Mutating a nanobody against an acyl carrier protein

The target is an acyl carrier protein from Gammaproteobacteria.

Target sequence: MSQLRVSEDSITQFVLEKLAIRTAIPLKDLTEDTLFSDIGVDSLKAVLICGYLEDEYELEIDPSLMFKHQSAKQVAKALIELMQGDGK

Starting nanobody, numbered sequentially rather than by an antibody scheme: EVQLLESGGGLVQPGGSLRLSCAASGRSLSGSNMAWFRQAPGKERELVSEIRKNGKAFYADSVKGRFTISRDNSKNTLYLQMNSLKPEDTAVYYCNADESRGGRTTDYWGQGTLVTVSS

In silico complex, binder last:
């Protein structure tokens, strides 16, 4: 039962919410352009966030996604492109 | 209302072991990812280990091979077996559960249990 529309903004918000929990930075202090390197996202946090995205959006995501992209907005754009690829 | 209550902390010598428990109440958290965080005096809270709802476990490099996370969904309880403890493991350990529904995340935290590893 899924009636939510997936958008760049909704993915961005999802990533920011997960980041806030894992970095212990209040959500209000994070933005879509906040650099992961500025808030202490390490390899463990990156792997975990990729896993959350896989679970929420039912995708297979290379953990390198969080290292190729530097902000929640960039990750969201990459995911949208993945979802809208040849088969979708 | 979901509440998390940690237990099992205490004073232990280096090389010793402790088992932490986190009992959840209010509703089943079997569909949630659960984790242990720790915070040493004067330091930021850091992720120690997480167990996903599908049972896959993840560990910080500093504890890999020494700590084991597990959960018992029938008892709504999360565990952390800590072996080969070192003074740098001294911290307050917090239980965390997070739920995602419709792209929104709600998280729950316990009050913490103190682990002191003293040489």
């Amino acid at each position: 039962m899924s009636q939510l529309r997936v958008s760049e903004d909704s993915i961005t918000q999802f990533v920011l919410e997960k980041l806030a929990i894992r970095t212990a930075i209040p959500l209000k202090d994070l933005t879509e352009d906040t650099l992961f390197s500025d808030i202490g996202v390490d390899s463990l946090k990156a792997v975990l966030i990729c896993g959350y995205l896989e679970d929420e959006y039912e995708l297979e995501i290379d953990p390198s996604l969080m290292f190729k992209h530097q902000s929640a907005k960039q990750v969201a754009k990459a995911l949208i492109e993945l979802m809208q690829g040849d088969g979708k | 209302e979901v509440q998390l209550l940690e237990s099992g902390g205490g004073l232990v010598q280096p090389g010793g072991s402790l088992r932490l428990s986190c009992a959840a109440s209010g509703r089943s958290l079997s569909g949630s990812n659960m984790a242990w965080f720790r915070q040493a005096p004067g330091k930021e809270r850091e992720l120690v280990s997480e167990i996903r709802k599908n049972g896959k476990a993840f560990y910080a490099d500093s504890v890999k091979g020494r700590f084991t996370i597990s959960r018992d969904n029938s008892k709504n309880t999360l565990y952390l077996q800590m072996n080969s403890l070192k003074p740098e493991d001294t911290a307050v350990y917090y239980c965390n559960a997070d739920e995602s529904r419709g792209g929104r995340t709600t998280d729950y935290w316990g009050q913490g249990t103190l682990v002191t590893v003293s040489s």

All structures and effects described here come from computation, and none has been measured in an experiment.

The first variant combines Phe58Leu in CDR2 with Asp98Ala in CDR3, and its predicted affinity is lower than that of the starting design. The mutations replace an aromatic ring with a smaller aliphatic group and remove a negative charge. Neither design can be placed reliably on the target, so contacts cannot explain the difference. The starting design remains the running best.

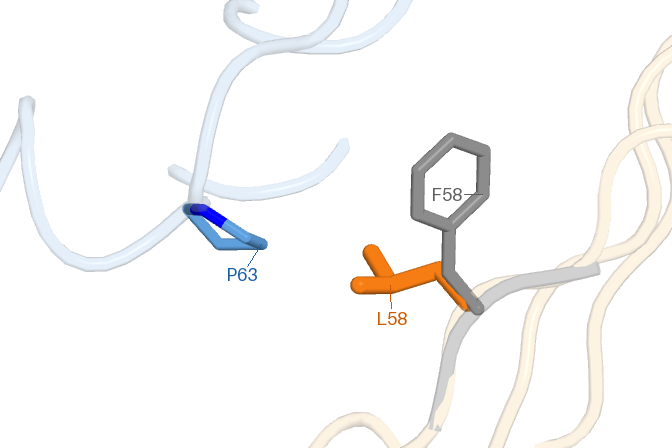
Phe58Leu is shown near target Pro63, with the old binder laid onto the new pose, the old side chain in gray, the new one in orange and the target in blue. Only one of the repeated predictions is pictured each time, with dashes for its possible hydrogen bonds; some don't hold up in repeat predictions, and the text doesn't count them.

Asn33Asp in CDR1 and Thr105Ser in CDR3 are together predicted to be strongly beneficial. The nanobody now adopts a well-defined pose, in which its Ser105 makes a backbone hydrogen bond to target Glu17 and a hydrogen bond to target Lys18. Binder Asp33 only grazes target Lys18, Arg22 and Tyr52, although its new negative charge may suit the lysine and arginine even at a distance. Neither mutation is tested alone, so their contributions cannot be separated. Both are carried forward in the new running best.

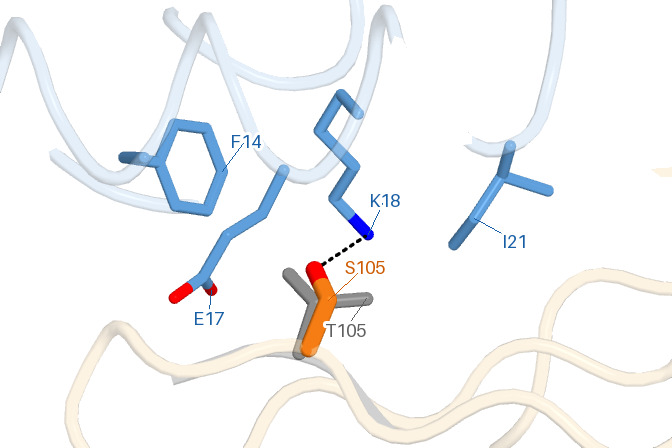
Thr105Ser is shown with target Phe14, Glu17, Lys18 and Ile21.

With Glu50Leu in CDR2 and Asn96Ala and Asp107Glu in CDR3, predicted affinity is much lower. In the running best, binder Glu50 forms a salt bridge with target Arg22, hydrogen bonds to target Tyr52 and rests against target Leu48. Leucine can make neither polar interaction, and the nanobody takes a different pose, with its Leu50 against target Val47 and Pro63. Binder positions 96 and 107 move from target Ile21 to Leu44, and Glu107 ends up near the like charge of target Asp42. The loss of Glu50 plausibly drives the shift, but the other mutations may contribute.

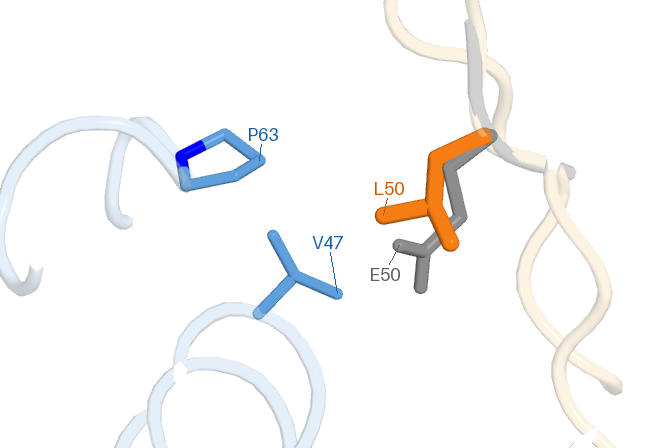
Glu50Leu is shown with target Val47 and Pro63, with the old binder laid onto the new pose.

Pairing Arg52Gln with Phe58Leu, both in CDR2, is predicted to be strongly deleterious. Before the change, binder Arg52 lies against target Tyr52 and forms a salt bridge with target Asp55, while binder Phe58 covers the hydrophobic target residues Val47 and Leu48. Afterward there is no dependable pose. Glutamine lacks the charge and leucine offers less surface than the ring, so either could be responsible.

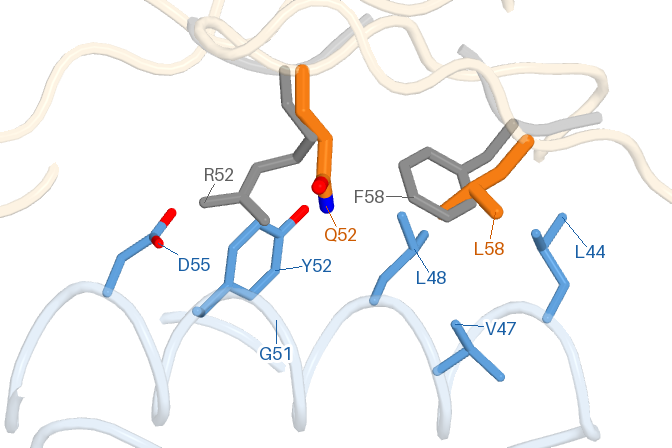
Phe58Leu and Arg52Gln are shown with target Leu44, Val47, Leu48, Gly51, Tyr52 and Asp55.

The variant with Arg52Met and Asp98Gln has much lower predicted affinity. Binder Met52 fits against target Leu48, Gly51 and Tyr52 but cannot pair with the charge of Asp55. Binder Asp98 forms salt bridges with target Lys18 and Arg22, whereas Gln98 makes neutral hydrogen bonds to target Lys18 and Tyr52. Elsewhere, binder Lys53 and Lys56 gain salt bridges to target Asp55 and Glu54, and binder Asn96 gains a hydrogen bond to target Arg22, while binder Gly103 and Ser105 lose hydrogen bonds. The new contacts apparently do not make up for those given up.

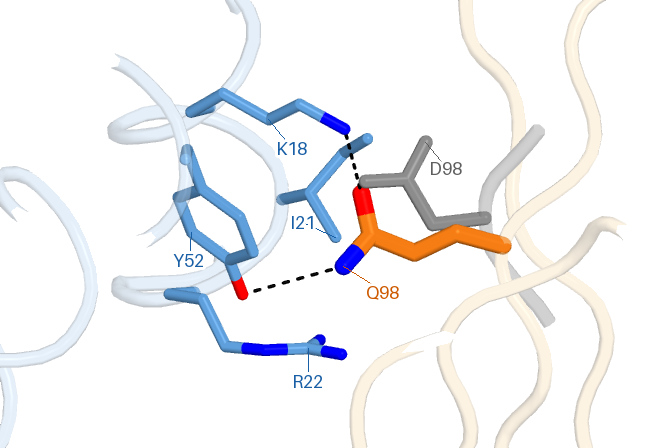
Asp98Gln is shown with target Lys18, Ile21, Arg22 and Tyr52.

Glu50Gln on its own is predicted to be strongly deleterious. Glutamine has nearly the size and shape of glutamate and can still form hydrogen bonds, but it cannot form the salt bridge with target Arg22. With only this change, the nanobody no longer has a well-defined pose. The likely lesson is that binder position 50 needs the negative charge itself.

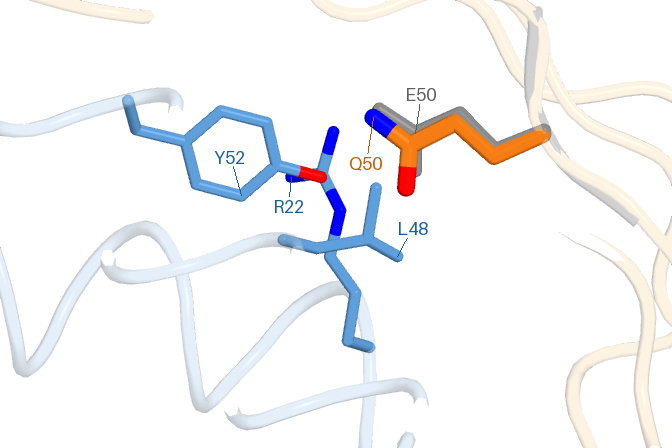
Glu50Gln is shown with target Arg22, Leu48 and Tyr52, with the variant laid onto the earlier design's pose.

When Asp98Gln is combined with Gly103His in CDR3, predicted affinity is much lower. Binder His103 keeps the backbone hydrogen bond that glycine makes to target Glu56, adds further hydrogen bonding to it, and lies against target Leu4, Glu56 and Tyr57. Binder Gln98 again trades the salt bridges with target Lys18 and Arg22 for hydrogen bonds to target Lys18 and Tyr52. Both variants containing Gln98 fare badly, which points to the lost charge, although a cost from the histidine cannot be excluded.

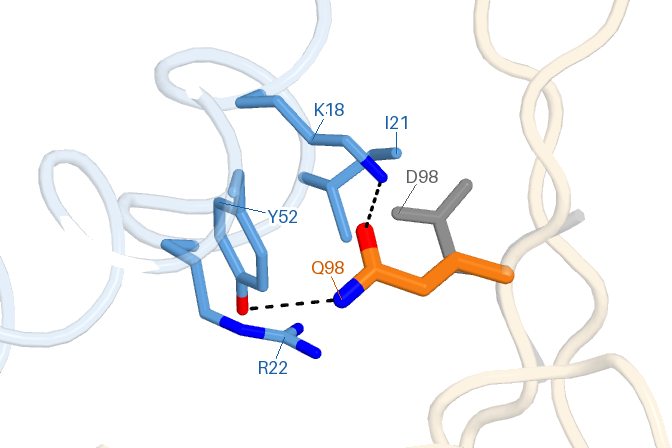
Asp98Gln is shown among target Lys18, Ile21, Arg22 and Tyr52.

Arg52Gln, Phe58Tyr and Asp107Ile together give much lower predicted affinity. The variant cannot be positioned with confidence, so only the old contacts offer clues. Binder Gln52 gives up the charge that pairs with target Asp55, binder Tyr58 adds a hydroxyl to a ring that sat on target Val47 and Leu48, and binder Ile107 replaces a side chain that touched target Ile21. Removal of the arginine is a recurring suspect, but it is not isolated here.

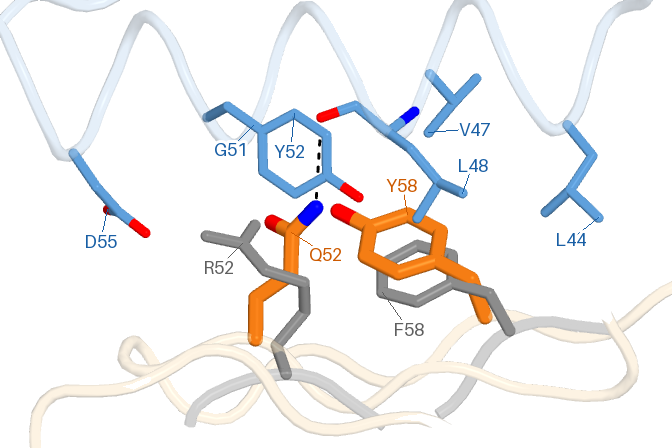
Arg52Gln and Phe58Tyr are shown with target Leu44, Val47, Leu48, Gly51, Tyr52 and Asp55.

Tyr59Gly in CDR2 with Gly103Leu in CDR3 is predicted to be strongly deleterious. Binder position 59 only brushes target Leu44 with either residue. Binder Leu103 loses the backbone hydrogen bond to target Glu56 and makes just glancing contact with target Phe14, Glu17 and Glu56. Meanwhile, packing against target Arg22 passes from binder Asp98 to binder Leu47. Glycine allows backbone shapes that other residues disfavor, so adding it in one place and removing it in another may disturb the nanobody more than these contacts reveal.

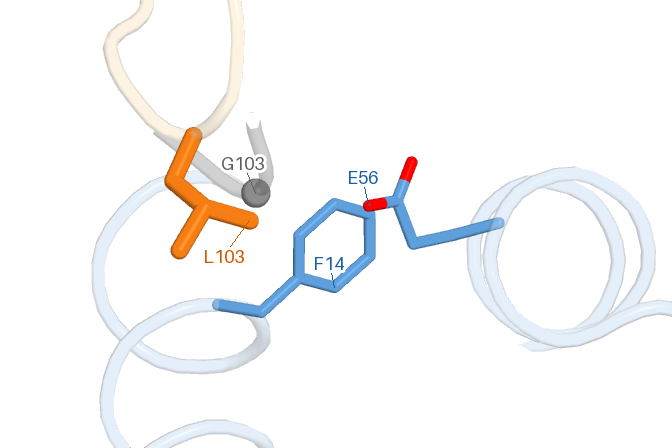
Gly103Leu is shown with target Phe14 and Glu56.

With the single CDR3 mutation Thr106Val, predicted affinity is higher. Neither residue makes a lasting contact with the target, so the interface does not explain the gain. Valine keeps the branched shape of threonine with a methyl in place of the hydroxyl, which might help the loop pack internally. The mutation joins Asn33Asp and Thr105Ser in the running best.

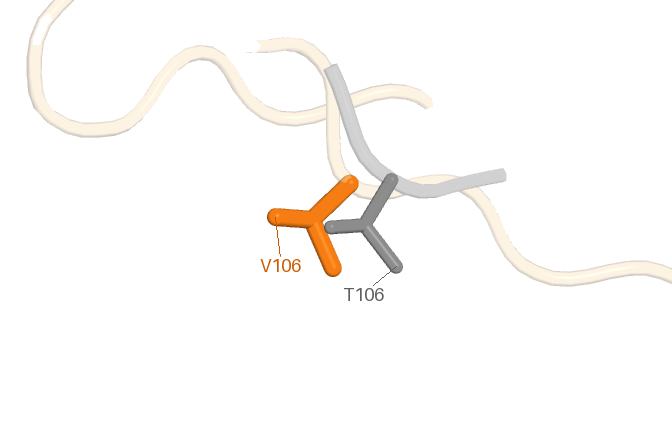
Thr106Val is shown, with no target residue close enough to be drawn.

Ser100Val, Arg104His and Asp107Asn, all in CDR3, are jointly predicted to be beneficial. Binder Ser100 hydrogen bonds to target Lys18, whereas Val100 makes a hydrophobic contact with target Phe14. Binder His104 stays against target Glu17, with a hydrogen bond replacing the arginine's salt bridge. Binder Asn107 remains on target Ile21, where framework Trp109 now joins it. The hydrogen bonds from binder Gly103 to target Glu56 and from binder Ser105 to target Lys18 disappear. Better coverage of nonpolar surface may outweigh these polar losses, though no single mutation can be credited. All three enter the running best.

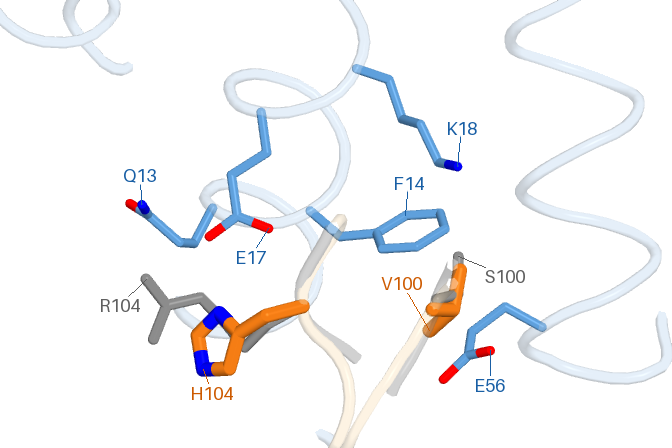
Ser100Val and Arg104His are shown with target Gln13, Phe14, Glu17, Lys18 and Glu56.

Asn107Ile is predicted to be roughly neutral. Both side chains lean on target Ile21, and binder Ser105 exchanges its packing against target Lys18 for a hydrogen bond. A more hydrophobic residue might seem a better partner for isoleucine, but this contact appears to be served about equally by a polar residue of similar size. The running best keeps Asn107.

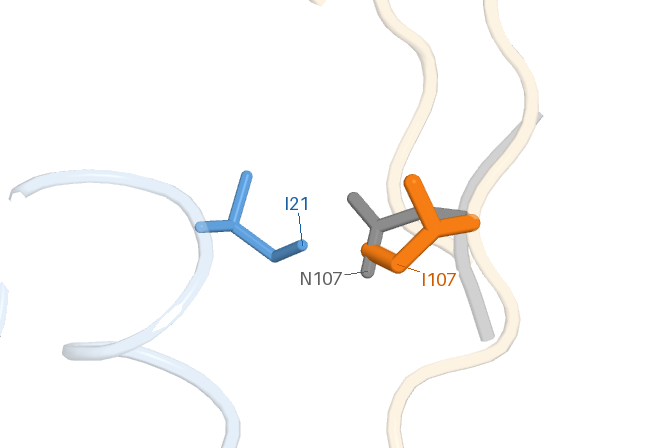
Asn107Ile is shown with target Ile21.

For Arg52Tyr alone, predicted affinity is much lower. In the running best, binder Arg52 hydrogen bonds to the backbone of target Gly51, lies along target Tyr52 and pairs with target Asp55. Tyrosine offers a packing surface but no positive charge, and the variant has no reliable pose. This isolates the importance of the position. Taken with the glutamine and methionine variants, it suggests that the site needs arginine's combination of reach and charge.

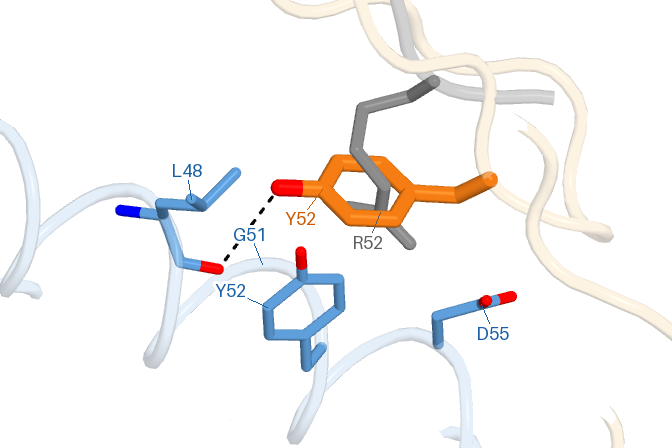
Arg52Tyr is shown with target Leu48, Gly51, Tyr52 and Asp55.

The combination of Glu50Gln, Phe58Ile and Asp98Gly is predicted to be strongly deleterious. It removes the binder carboxylates that form salt bridges with target Lys18 and Arg22, along with the ring over target Val47 and Leu48, and the pose becomes uncertain. Glu50Gln alone had a similar effect on an earlier running best, so this result says little about the other two mutations.

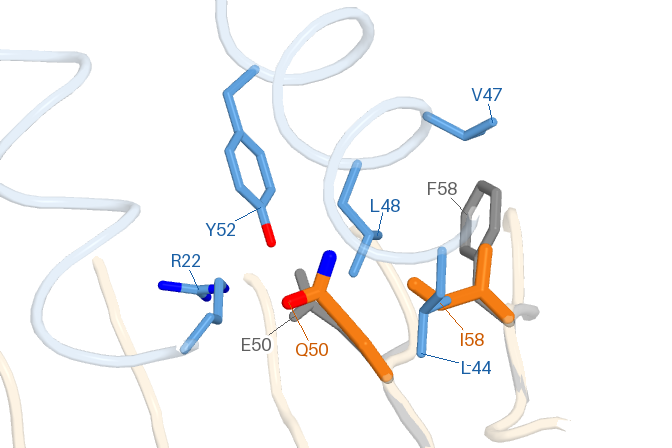
Glu50Gln and Phe58Ile are shown with target Arg22, Leu44, Val47, Leu48 and Tyr52, with the variant laid onto the earlier design's pose.

Asp33Thr together with Glu50Asp leaves predicted affinity much lower. No convincing pose emerges. Binder Asp50 keeps the charge but is a methylene shorter than glutamate, so it may fail to reach target Arg22 and Tyr52. Binder Thr33, however, removes a negative charge on the edge of target Lys18, and that could also account for the loss.

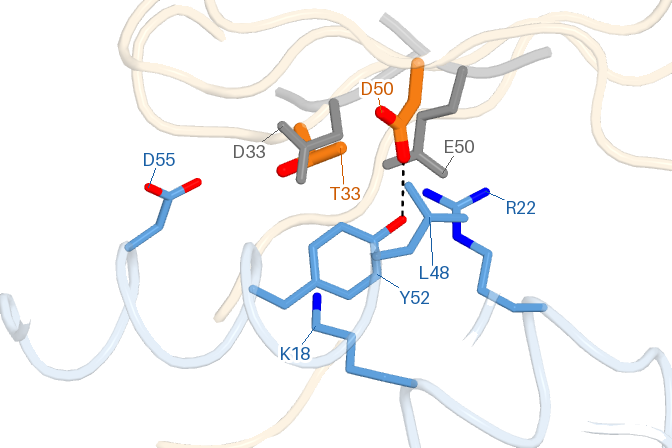
Glu50Asp and Asp33Thr are shown with target Lys18, Arg22, Leu48, Tyr52 and Asp55.

Introducing Asp33Glu and Asn107Arg is predicted to be strongly deleterious. In the running best, binder Asp33 lightly touches target Lys18 and Tyr52, and binder Asn107 sits on target Ile21. The variant cannot be placed reliably. The longer glutamate may crowd its neighbors, or the bulky, positive arginine may be unwelcome on a helix that carries target Lys18 and Arg22. Neither mutation is kept.

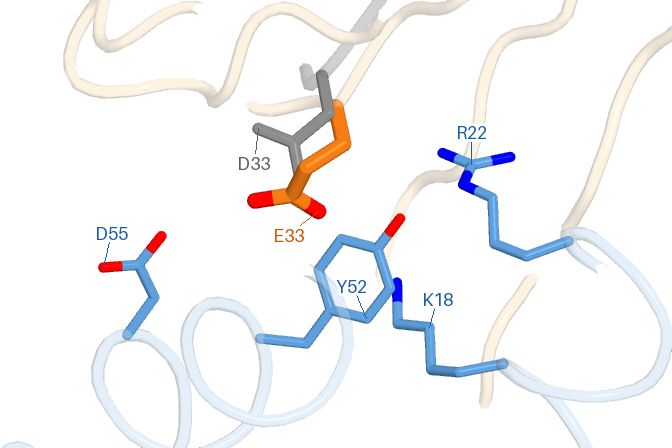
Asp33Glu is shown with target Lys18, Arg22, Tyr52 and Asp55.

The best design overall carries Asn33Asp, Ser100Val, Arg104His, Thr105Ser, Thr106Val and Asp107Asn. Its predicted affinity is much higher than that of the starting design, and its interface is modelled with confidence.

Final sequence: EVQLLESGGGLVQPGGSLRLSCAASGRSLSGSDMAWFRQAPGKERELVSEIRKNGKAFYADSVKGRFTISRDNSKNTLYLQMNSLKPEDTAVYYCNADEVRGGHSVNYWGQGTLVTVSS

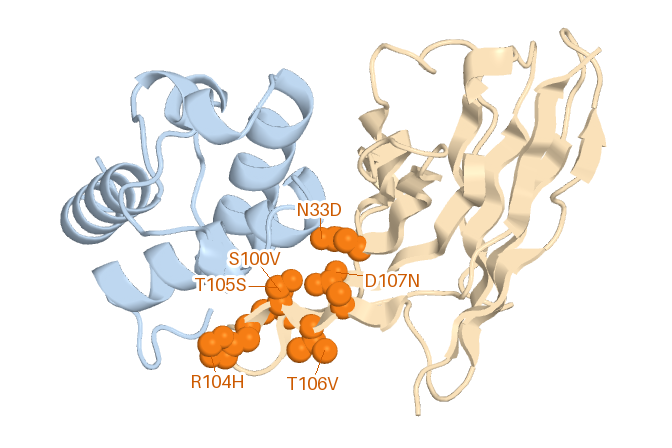
The whole final complex is shown with the target in pale blue, the binder in pale orange and the side chains that differ from the start as orange spheres.

The predictions favor a binder that matches the charges on this target's helices. Target Lys18 and Arg22 call for acidic partners, supplied by binder Glu50 and Asp98 with Asp33 nearby. Target Asp55 calls for basic ones, supplied by binder Arg52 and Lys53. The evidence is firmest for Glu50 and Arg52, where single mutations cause large predicted losses, while the case for Asp98 rests on combined mutations.

Around these charges, the favored design covers nonpolar surface. Binder Phe58 lies on target Val47 and Leu48, binder Val100 on target Phe14, binder Leu47 on target Leu44, and binder Phe37 and Trp109 on target Ile21. Binder His104 and Ser105 provide hydrogen bonds to target Glu17. In the same loop, position 107 accepts asparagine or isoleucine, and valine is preferred to threonine at 106 despite making no steady contact.

The predictions argue against neutralizing binder Glu50 or replacing binder Arg52 with an uncharged residue. More tentatively, they disfavor shortening Glu50, neutralizing Asp98, placing a long charged side chain at 107, or replacing Asp33, Phe58, Tyr59 or Gly103 in the binder. The salt bridge to target Glu17 can be given up, but every variant that removes those to target Lys18 or Arg22, or the one from binder Arg52 to target Asp55, has much lower predicted affinity.